The target is an archaeal dihydroneopterin aldolase.

Target sequence: MDKIILQECSFQAHIGVSDDERNTKQEILIDIELHTDITKAAESDNIDDTINYSAVHSLIKEKIDEKPYKLLETLAEELVTTLFTQFSVEKVTIRVMKSLPKKNIKYAAVEIERAK

Starting nanobody, numbered sequentially along the chain: QVQLVESGGGSVQAGGSLRLSCAASGNTVSNYNIGWFRQAPGKEREGVAALLTGAGTTYYADSVKGRFTVSLDNAKNTVYLQMNSLKPEDTALYYCAAVDLGKLRNPLGEKSYDYWGQGTQVTVSA

A model of the two together, with the target as the first chain:
């Protein structure tokens, strides 16, 4: 199945287990794959025949800005649920990444995949 | 099936305000994503605003950002389009439209929406 990819989307988020980490915005990176048939849009050249990925990005930003999170797992699951509740997608893969330089880890990430 | 009826259209001078209503019947409006569209004489119908009722997220065409606001009143099963700082180019027949949750492709794209009202006329004079 074809897919639309939003790669390395940067957001400022209140996320972390400790209160100190969570009370300060930090950059997180999100990769999103939206699995959908792109054949009709490729023929029509009409945005209405595909999923508007700018609209998807705006929805994700709003969900991230809505509240703080402790866990990457919780954020990832809520984003996938939101995307499936709103958009006509067959399968969504989402990876949420946070930097951990003080622990010699470039990124810690959670990746989930959900299908209809 | 949901039925949509627009109201609140009329004539107003430039700089004025109007509030359009989209009353839903036959189903609860919160079971749908709602869009507002408009069609000026001789032009294609264009998306103006959308409300994703499940998420509370709103979308606006660039031409109306900062002037138009969409909102939901669950108790009245009605979605509103507040239009402020109206301009003559806002003159059009305004439609509300609905699509089931989970079927949206483009919030401002008319092809995303399955259920349509008959429209209400807005006329903005200089």

All structures and binding outcomes described here are computational predictions, not measurements.

The first design carries G109S and is disfavored by the calculation. Gly109, in the nanobody's CDR3, only grazes the target's Asp48. Serine packs against that aspartate and forms a hydrogen bond with it, but the nanobody's Asn106 loses its own bond to Asp48. The new bond therefore replaces an existing one, apparently on poorer terms, and the starting sequence remains the working design.

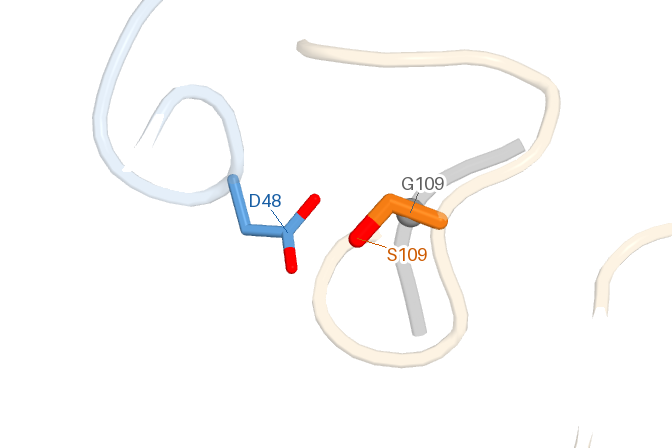
G109S beside the target's Asp48, with the old side chain in gray, the new one in orange and target residues in blue. Dashes in these pictures mark polar contacts in a single prediction; the text goes by what most predictions agree on, which may be fewer bonds.

With N106S, the calculation strongly disfavors the design. In CDR3, Asn106 forms hydrogen bonds with the target's Asp48 and Asn52 and also packs against the latter. The serine variant yields no reliable model of the complex. An amide can both donate and accept hydrogen bonds at some distance from the backbone, and the shorter serine probably cannot span the same two partners.

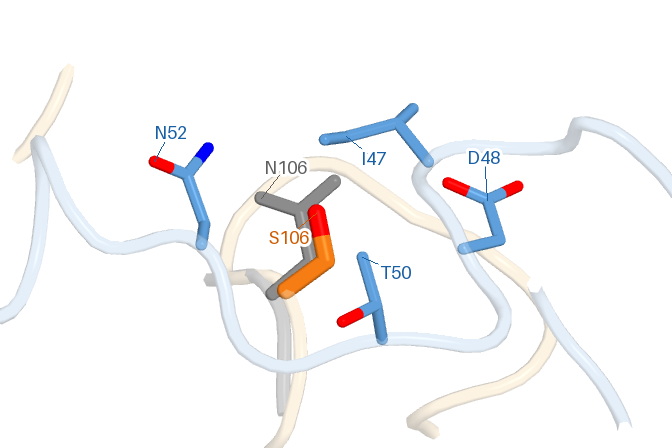
N106S with the target's Ile47, Asp48, Thr50 and Asn52.

The pair Y59M+K111R is favored by the calculation and becomes the working design. In CDR2, Tyr59 rests on the target's Ala55 and hydrogen-bonds to its backbone. Methionine gives up that bond but lies along more of the helix, touching Ala55, Ser58 and Leu59. In CDR3, Arg111 preserves the lysine's salt bridge to the target's Asp49, its packing on Asp48 and its proximity to the like-charged Lys40. It adds contact with Asn46 and a backbone hydrogen bond to Asp48.

Nearby, the nanobody's Leu52 reaches the target's Leu59, while its Thr57 loses a hydrogen bond to the target's Glu62. A flexible nonpolar chain plausibly suits the helix face, and a broad guanidinium group the acidic patch, but the gain cannot be assigned to either mutation alone.

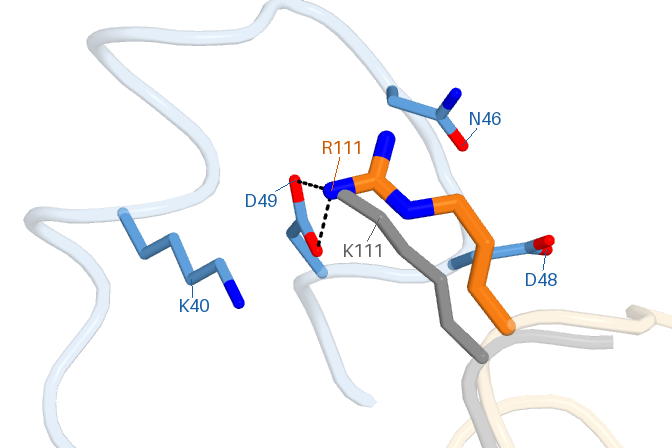
K111R with the target's Lys40, Asn46, Asp48 and Asp49.

N33R is strongly disfavored. Asn33 of CDR1, hydrogen-bonded to the target's Gln86 in the starting complex, makes only slight contact with it in the working design. With arginine there, the calculation finds no dependable binding geometry. So light a contact does little to explain the loss, though the site may lack room for a long, charged side chain.

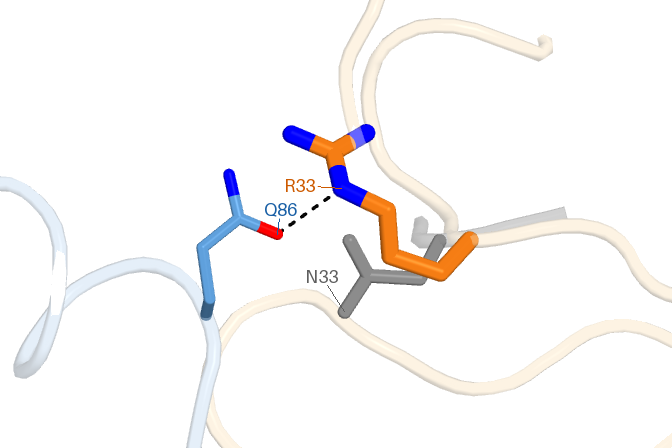
N33R next to the target's Gln86.

The calculation also weighs heavily against L104D. Leu104 in CDR3 packs on the target's Phe87, while its backbone forms hydrogen bonds with the backbones of Gln86 and Ser88 on either side. The aspartate variant cannot be placed on the target with confidence. A carboxylate is costly to strip of water and offers little to a phenyl ring, which suggests that this position needs a hydrophobic side chain.

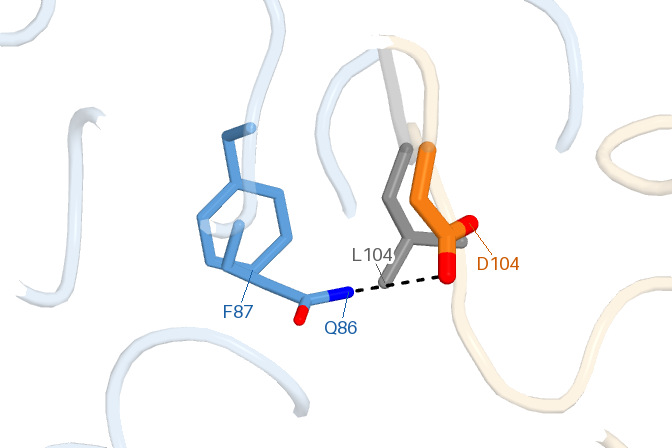
L104D with the target's Gln86 and Phe87.

A55Q, in CDR2, gives a design that the calculation disfavors. The nanobody's Ala55 packs on the target's Gln86, whereas the longer glutamine lies against Leu59 and Thr82. Elsewhere on the nanobody, Thr57 regains its hydrogen bond to the target's Glu62, and Met59 slips off the target's Ser58. The new contacts seem not to repay the loss of a compact fit at Gln86, perhaps because they bring a polar amide up against a leucine.

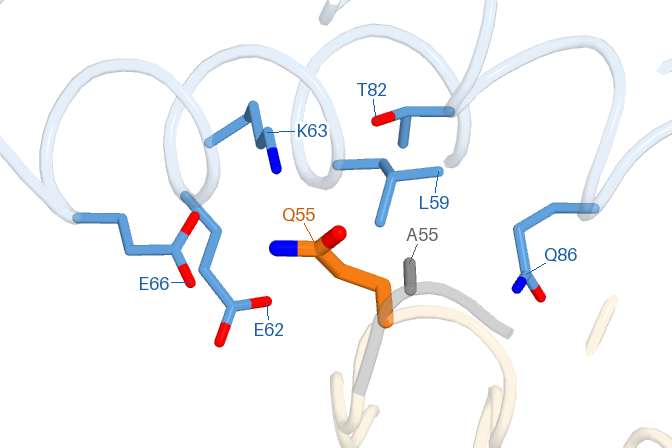
A55Q among the target's Leu59, Glu62, Lys63, Glu66, Thr82 and Gln86.

G102V is disfavored by a wide margin. Gly102 of CDR3 makes backbone-to-backbone hydrogen bonds with the target's Thr85 and Gln86, at the end of a helix. With valine, no credible complex emerges. Glycine allows two main chains to approach closely and adopts conformations that other residues resist, and a branched side chain could interfere with either property.

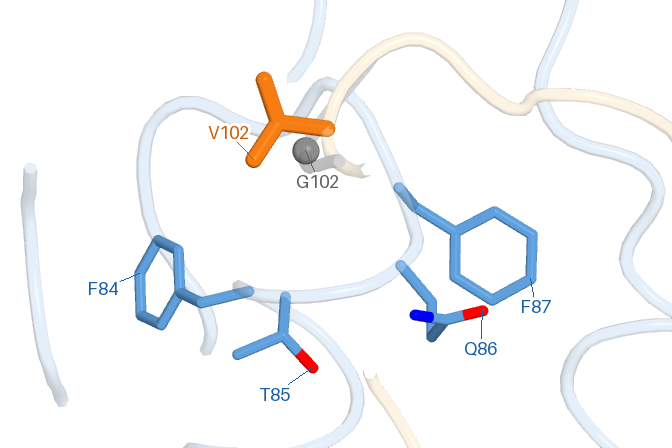
G102V with the target's Phe84, Thr85, Gln86 and Phe87.

For L52I, the calculation is again strongly unfavorable. Leucine and isoleucine at this CDR2 position both pack on the target's Leu59 and Gln86, and the only contact lost is between the nanobody's Ala55 and Gln86. That hardly accounts for so large an effect. Moving the branch point closer to the backbone may disturb the shape of the loop, even though size and hydrophobicity are conserved.

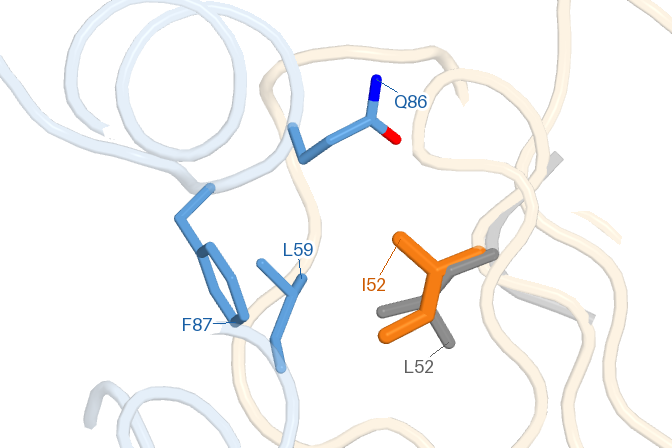
L52I with the target's Leu59, Gln86 and Phe87.

The calculation disfavors the CDR3 combination K103Y+R111G. Tyrosine at 103, like the lysine before it, merely brushes the target's Gln86, Phe87 and Ser88. Glycine at 111 keeps the backbone hydrogen bond to the target's Asp48 but forfeits the salt bridge to Asp49 and the packing on Asn46 and Asp48. It also removes a positive charge from the vicinity of Lys40. Losing the arginine's contacts is the likelier cause of the decline, although the two mutations are not tested separately.

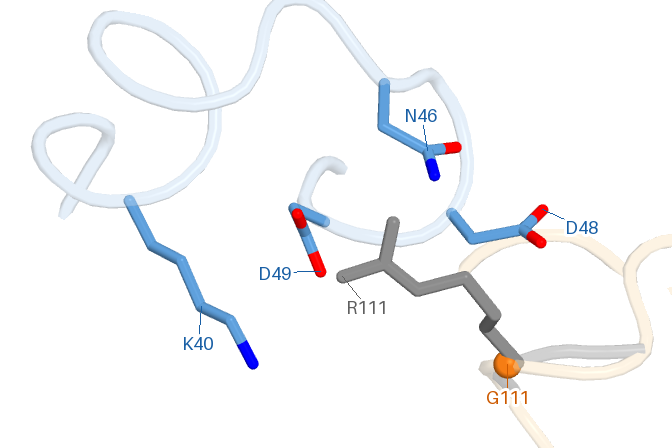
R111G with the target's Lys40, Asn46, Asp48 and Asp49.

P107I proves strongly disfavored. In the working design, Pro107 of CDR3 sits against the target's Ala55 and Phe87, and its replacement leaves the complex without a trustworthy model. Isoleucine is also nonpolar, so hydrophobicity alone seems insufficient. The proline ring probably supplies both a compact packing surface and a backbone constraint that helps position the neighboring Asn106.

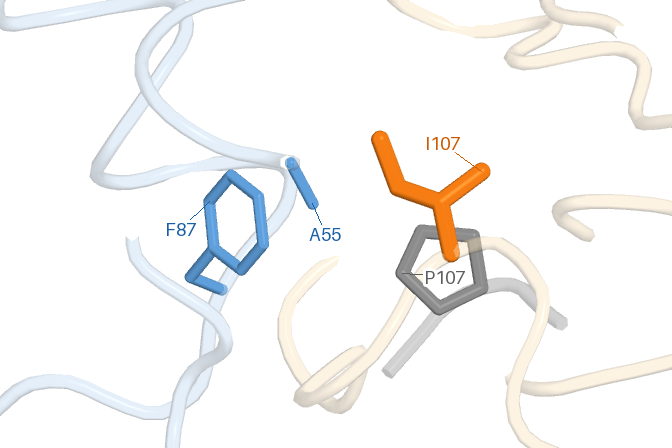
P107I with the target's Ala55 and Phe87.

A return to position 102 with G102E produces a design that the calculation strongly disfavors. Glutamate retains the backbone hydrogen bond to the target's Thr85 and packs on that residue, but the bond to Gln86 is gone. The nanobody's Ala55 also picks up contact with the target's Leu59. Since valine and glutamate differ so much in chemistry, their shared liability is probably having a side chain at all.

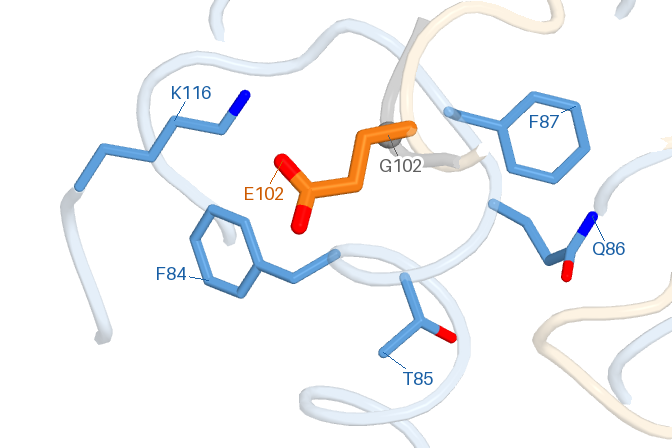
G102E with the target's Phe84, Thr85, Gln86, Phe87 and Lys116.

G54F is favored by the calculation and is carried into the working design. Gly54 in CDR2 scarcely reaches the target's Thr85 and Gln86. Phenylalanine covers Thr81, Thr82, Thr85 and Gln86, on successive turns of one helix, and the position gains a backbone hydrogen bond to Gln86. The nanobody's Met59 loses contact with the target's Ser58. Although these helix residues are classed as polar, threonine methyl groups and glutamine methylenes can make a good bed for an aromatic ring. Unlike Gly102, this glycine appears to have left usable surface uncovered.

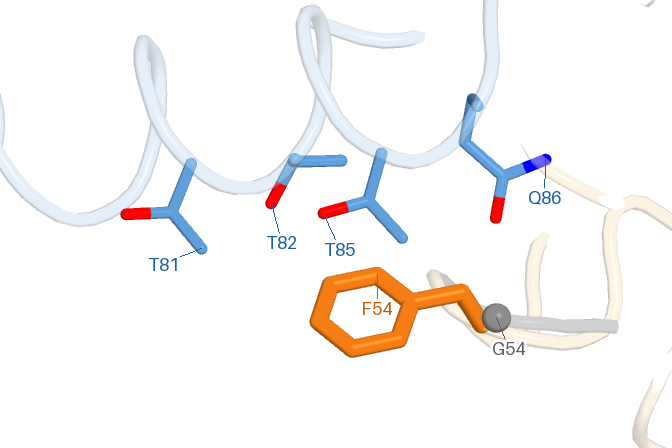
G54F with the target's Thr81, Thr82, Thr85 and Gln86.

The calculation is essentially indifferent to K103A+R105K, and the working design stays as it is. Alanine at 103 remains as peripheral to the target's Gln86, Phe87 and Ser88 as lysine was. Lysine at 105 keeps the arginine's packing on the target's Asp49 and Thr50 and its backbone bond to Asn52, and adds contact with Ile51 and Ser88. The nanobody's Leu104 loses its backbone bond to Gln86. Both CDR3 positions appear to allow some latitude, unless opposing effects cancel.

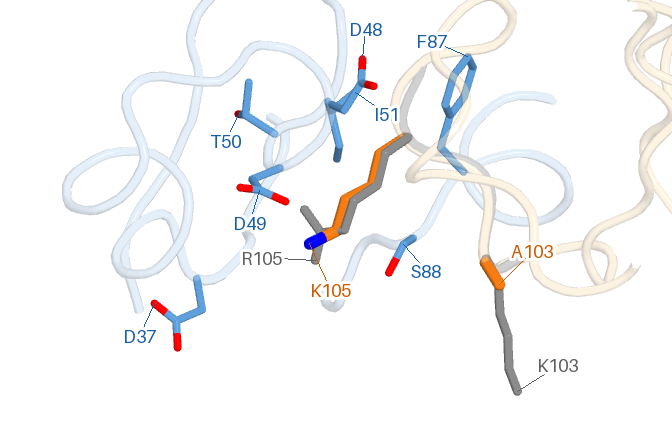
R105K and K103A with the target's Asp37, Asp48, Asp49, Thr50, Ile51, Phe87 and Ser88.

Together, L52F+G109K are heavily disfavored. Leu52 now packs only on the target's Gln86, and phenylalanine extends that contact to Leu59 and Phe87. Lysine at 109 packs on the target's Asp48 without forming a salt bridge. The nanobody's Asn33 gains a hydrogen bond to the Gln86 backbone, but its Met59 leaves the target's Leu59, Arg105 leaves Thr50, and Leu104 loses its backbone bond to Gln86. Added bulk may be displacing neighbors in both loops. Either mutation could be responsible, as each position has already responded poorly to another substitution.

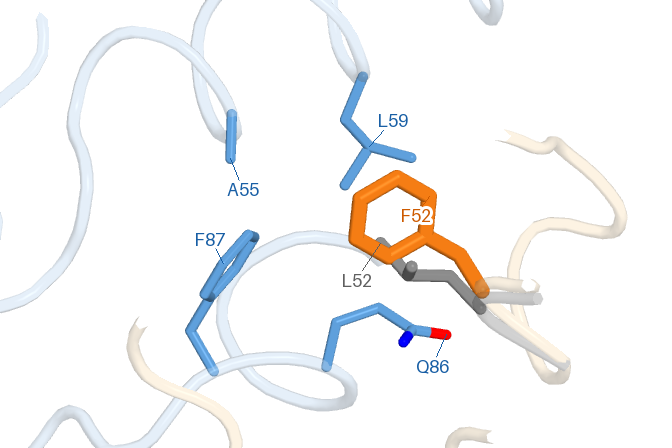
L52F with the target's Ala55, Leu59, Gln86 and Phe87.

The CDR3 mutation L101R is disfavored by the calculation. Leu101 lies at the fringe of the target's Thr85 and Gln86, and arginine only skims Thr85. Next door, the nanobody's Gly102 loses its backbone hydrogen bond to Gln86. A residue with almost no contact of its own may thus matter by holding its neighbor in place.

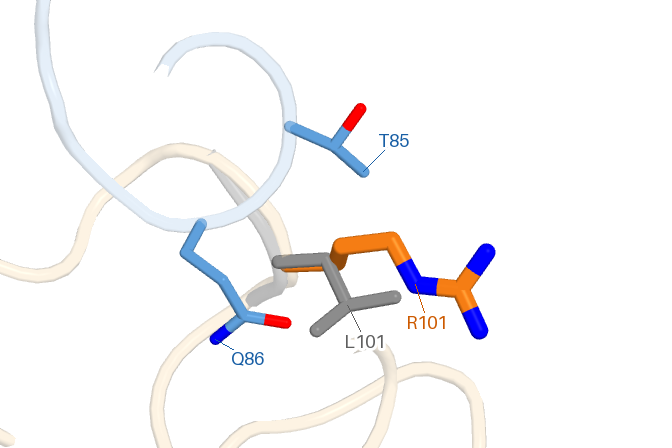
L101R near the target's Thr85 and Gln86.

The calculation likewise disfavors L104I. Isoleucine still packs on the target's Phe87 and keeps the backbone bond to Ser88, but not the one to Gln86. That bond also disappears in K103A+R105K with no net penalty, so it is an incomplete explanation. The smaller cost relative to aspartate suggests that hydrophobicity is the main requirement, with leucine's shape preferred.

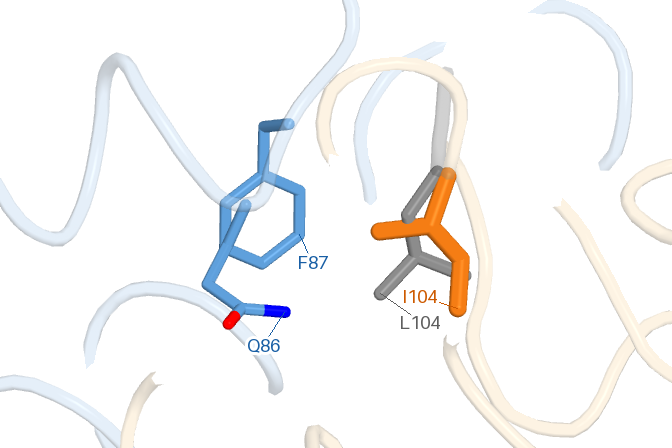
L104I with the target's Gln86 and Phe87.

T57V is favored by the calculation and joins the working design. Thr57 in CDR2 packs on the target's Glu62, but no longer forms the hydrogen bond seen in the starting complex. Valine, nearly the same shape, keeps the packing, and the nanobody's Met59 recovers its contact with the target's Ser58. Exchanging a hydroxyl that has no partner on the target for a methyl group plausibly lowers the cost of excluding water.

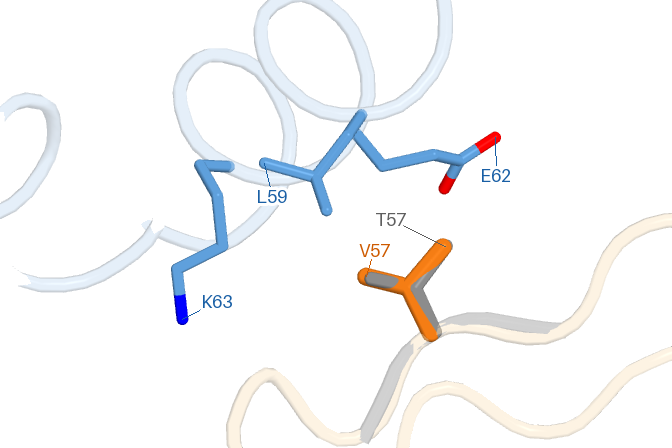
T57V with the target's Leu59, Glu62 and Lys63.

The best design overall therefore carries G54F+T57V+Y59M+K111R. The calculation favors it strongly over the starting nanobody and models its interface with confidence.

Final sequence: QVQLVESGGGSVQAGGSLRLSCAASGNTVSNYNIGWFRQAPGKEREGVAALLTFAGVTMYADSVKGRFTVSLDNAKNTVYLQMNSLKPEDTALYYCAAVDLGKLRNPLGERSYDYWGQGTQVTVSA

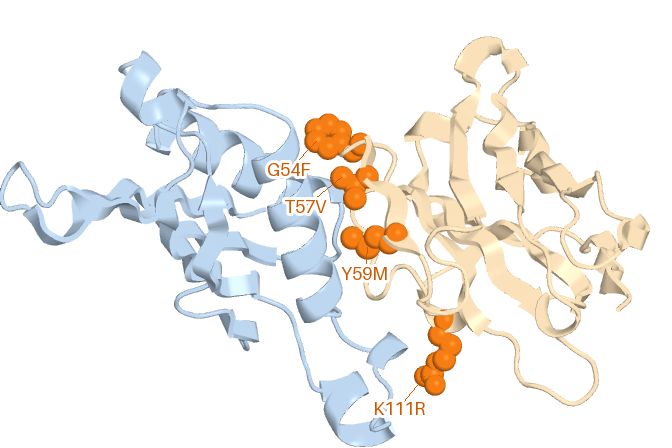
The whole final complex, with the target in pale blue, the nanobody in pale orange and the side chains that differ from the start as orange spheres.

On this target, the predictions favor a largely nonpolar CDR2 laid across two helices. An aromatic ring at nanobody position 54 covers the target's Thr81, Thr82, Thr85 and Gln86. Leucine at 52 and a small residue at 55 fit against Gln86, which also forms a hydrogen bond with Asn33 of CDR1. Valine at 57 and methionine at 59 follow the target's helix from Ala55 to Glu62.

In CDR3, the predictions favor glycine at 102 for backbone pairing with the target's Thr85 and Gln86, leucine at 104 against Phe87, and proline at 107 against Ala55. The target's polar patch is best served by asparagine at 106, bridging Asp48 and Asn52, and a basic residue at 111, arginine in the best design, paired with Asp49. Positions 103 and 105 appear more tolerant.

The changes to avoid, by these predictions, are side chains at 102 and 109, arginine at 33 or 101, a carboxylate at 104, and isoleucine in place of Leu52, Leu104 or Pro107. Additional contacts are expected to help where they cover free target surface while leaving CDR3's close fit intact.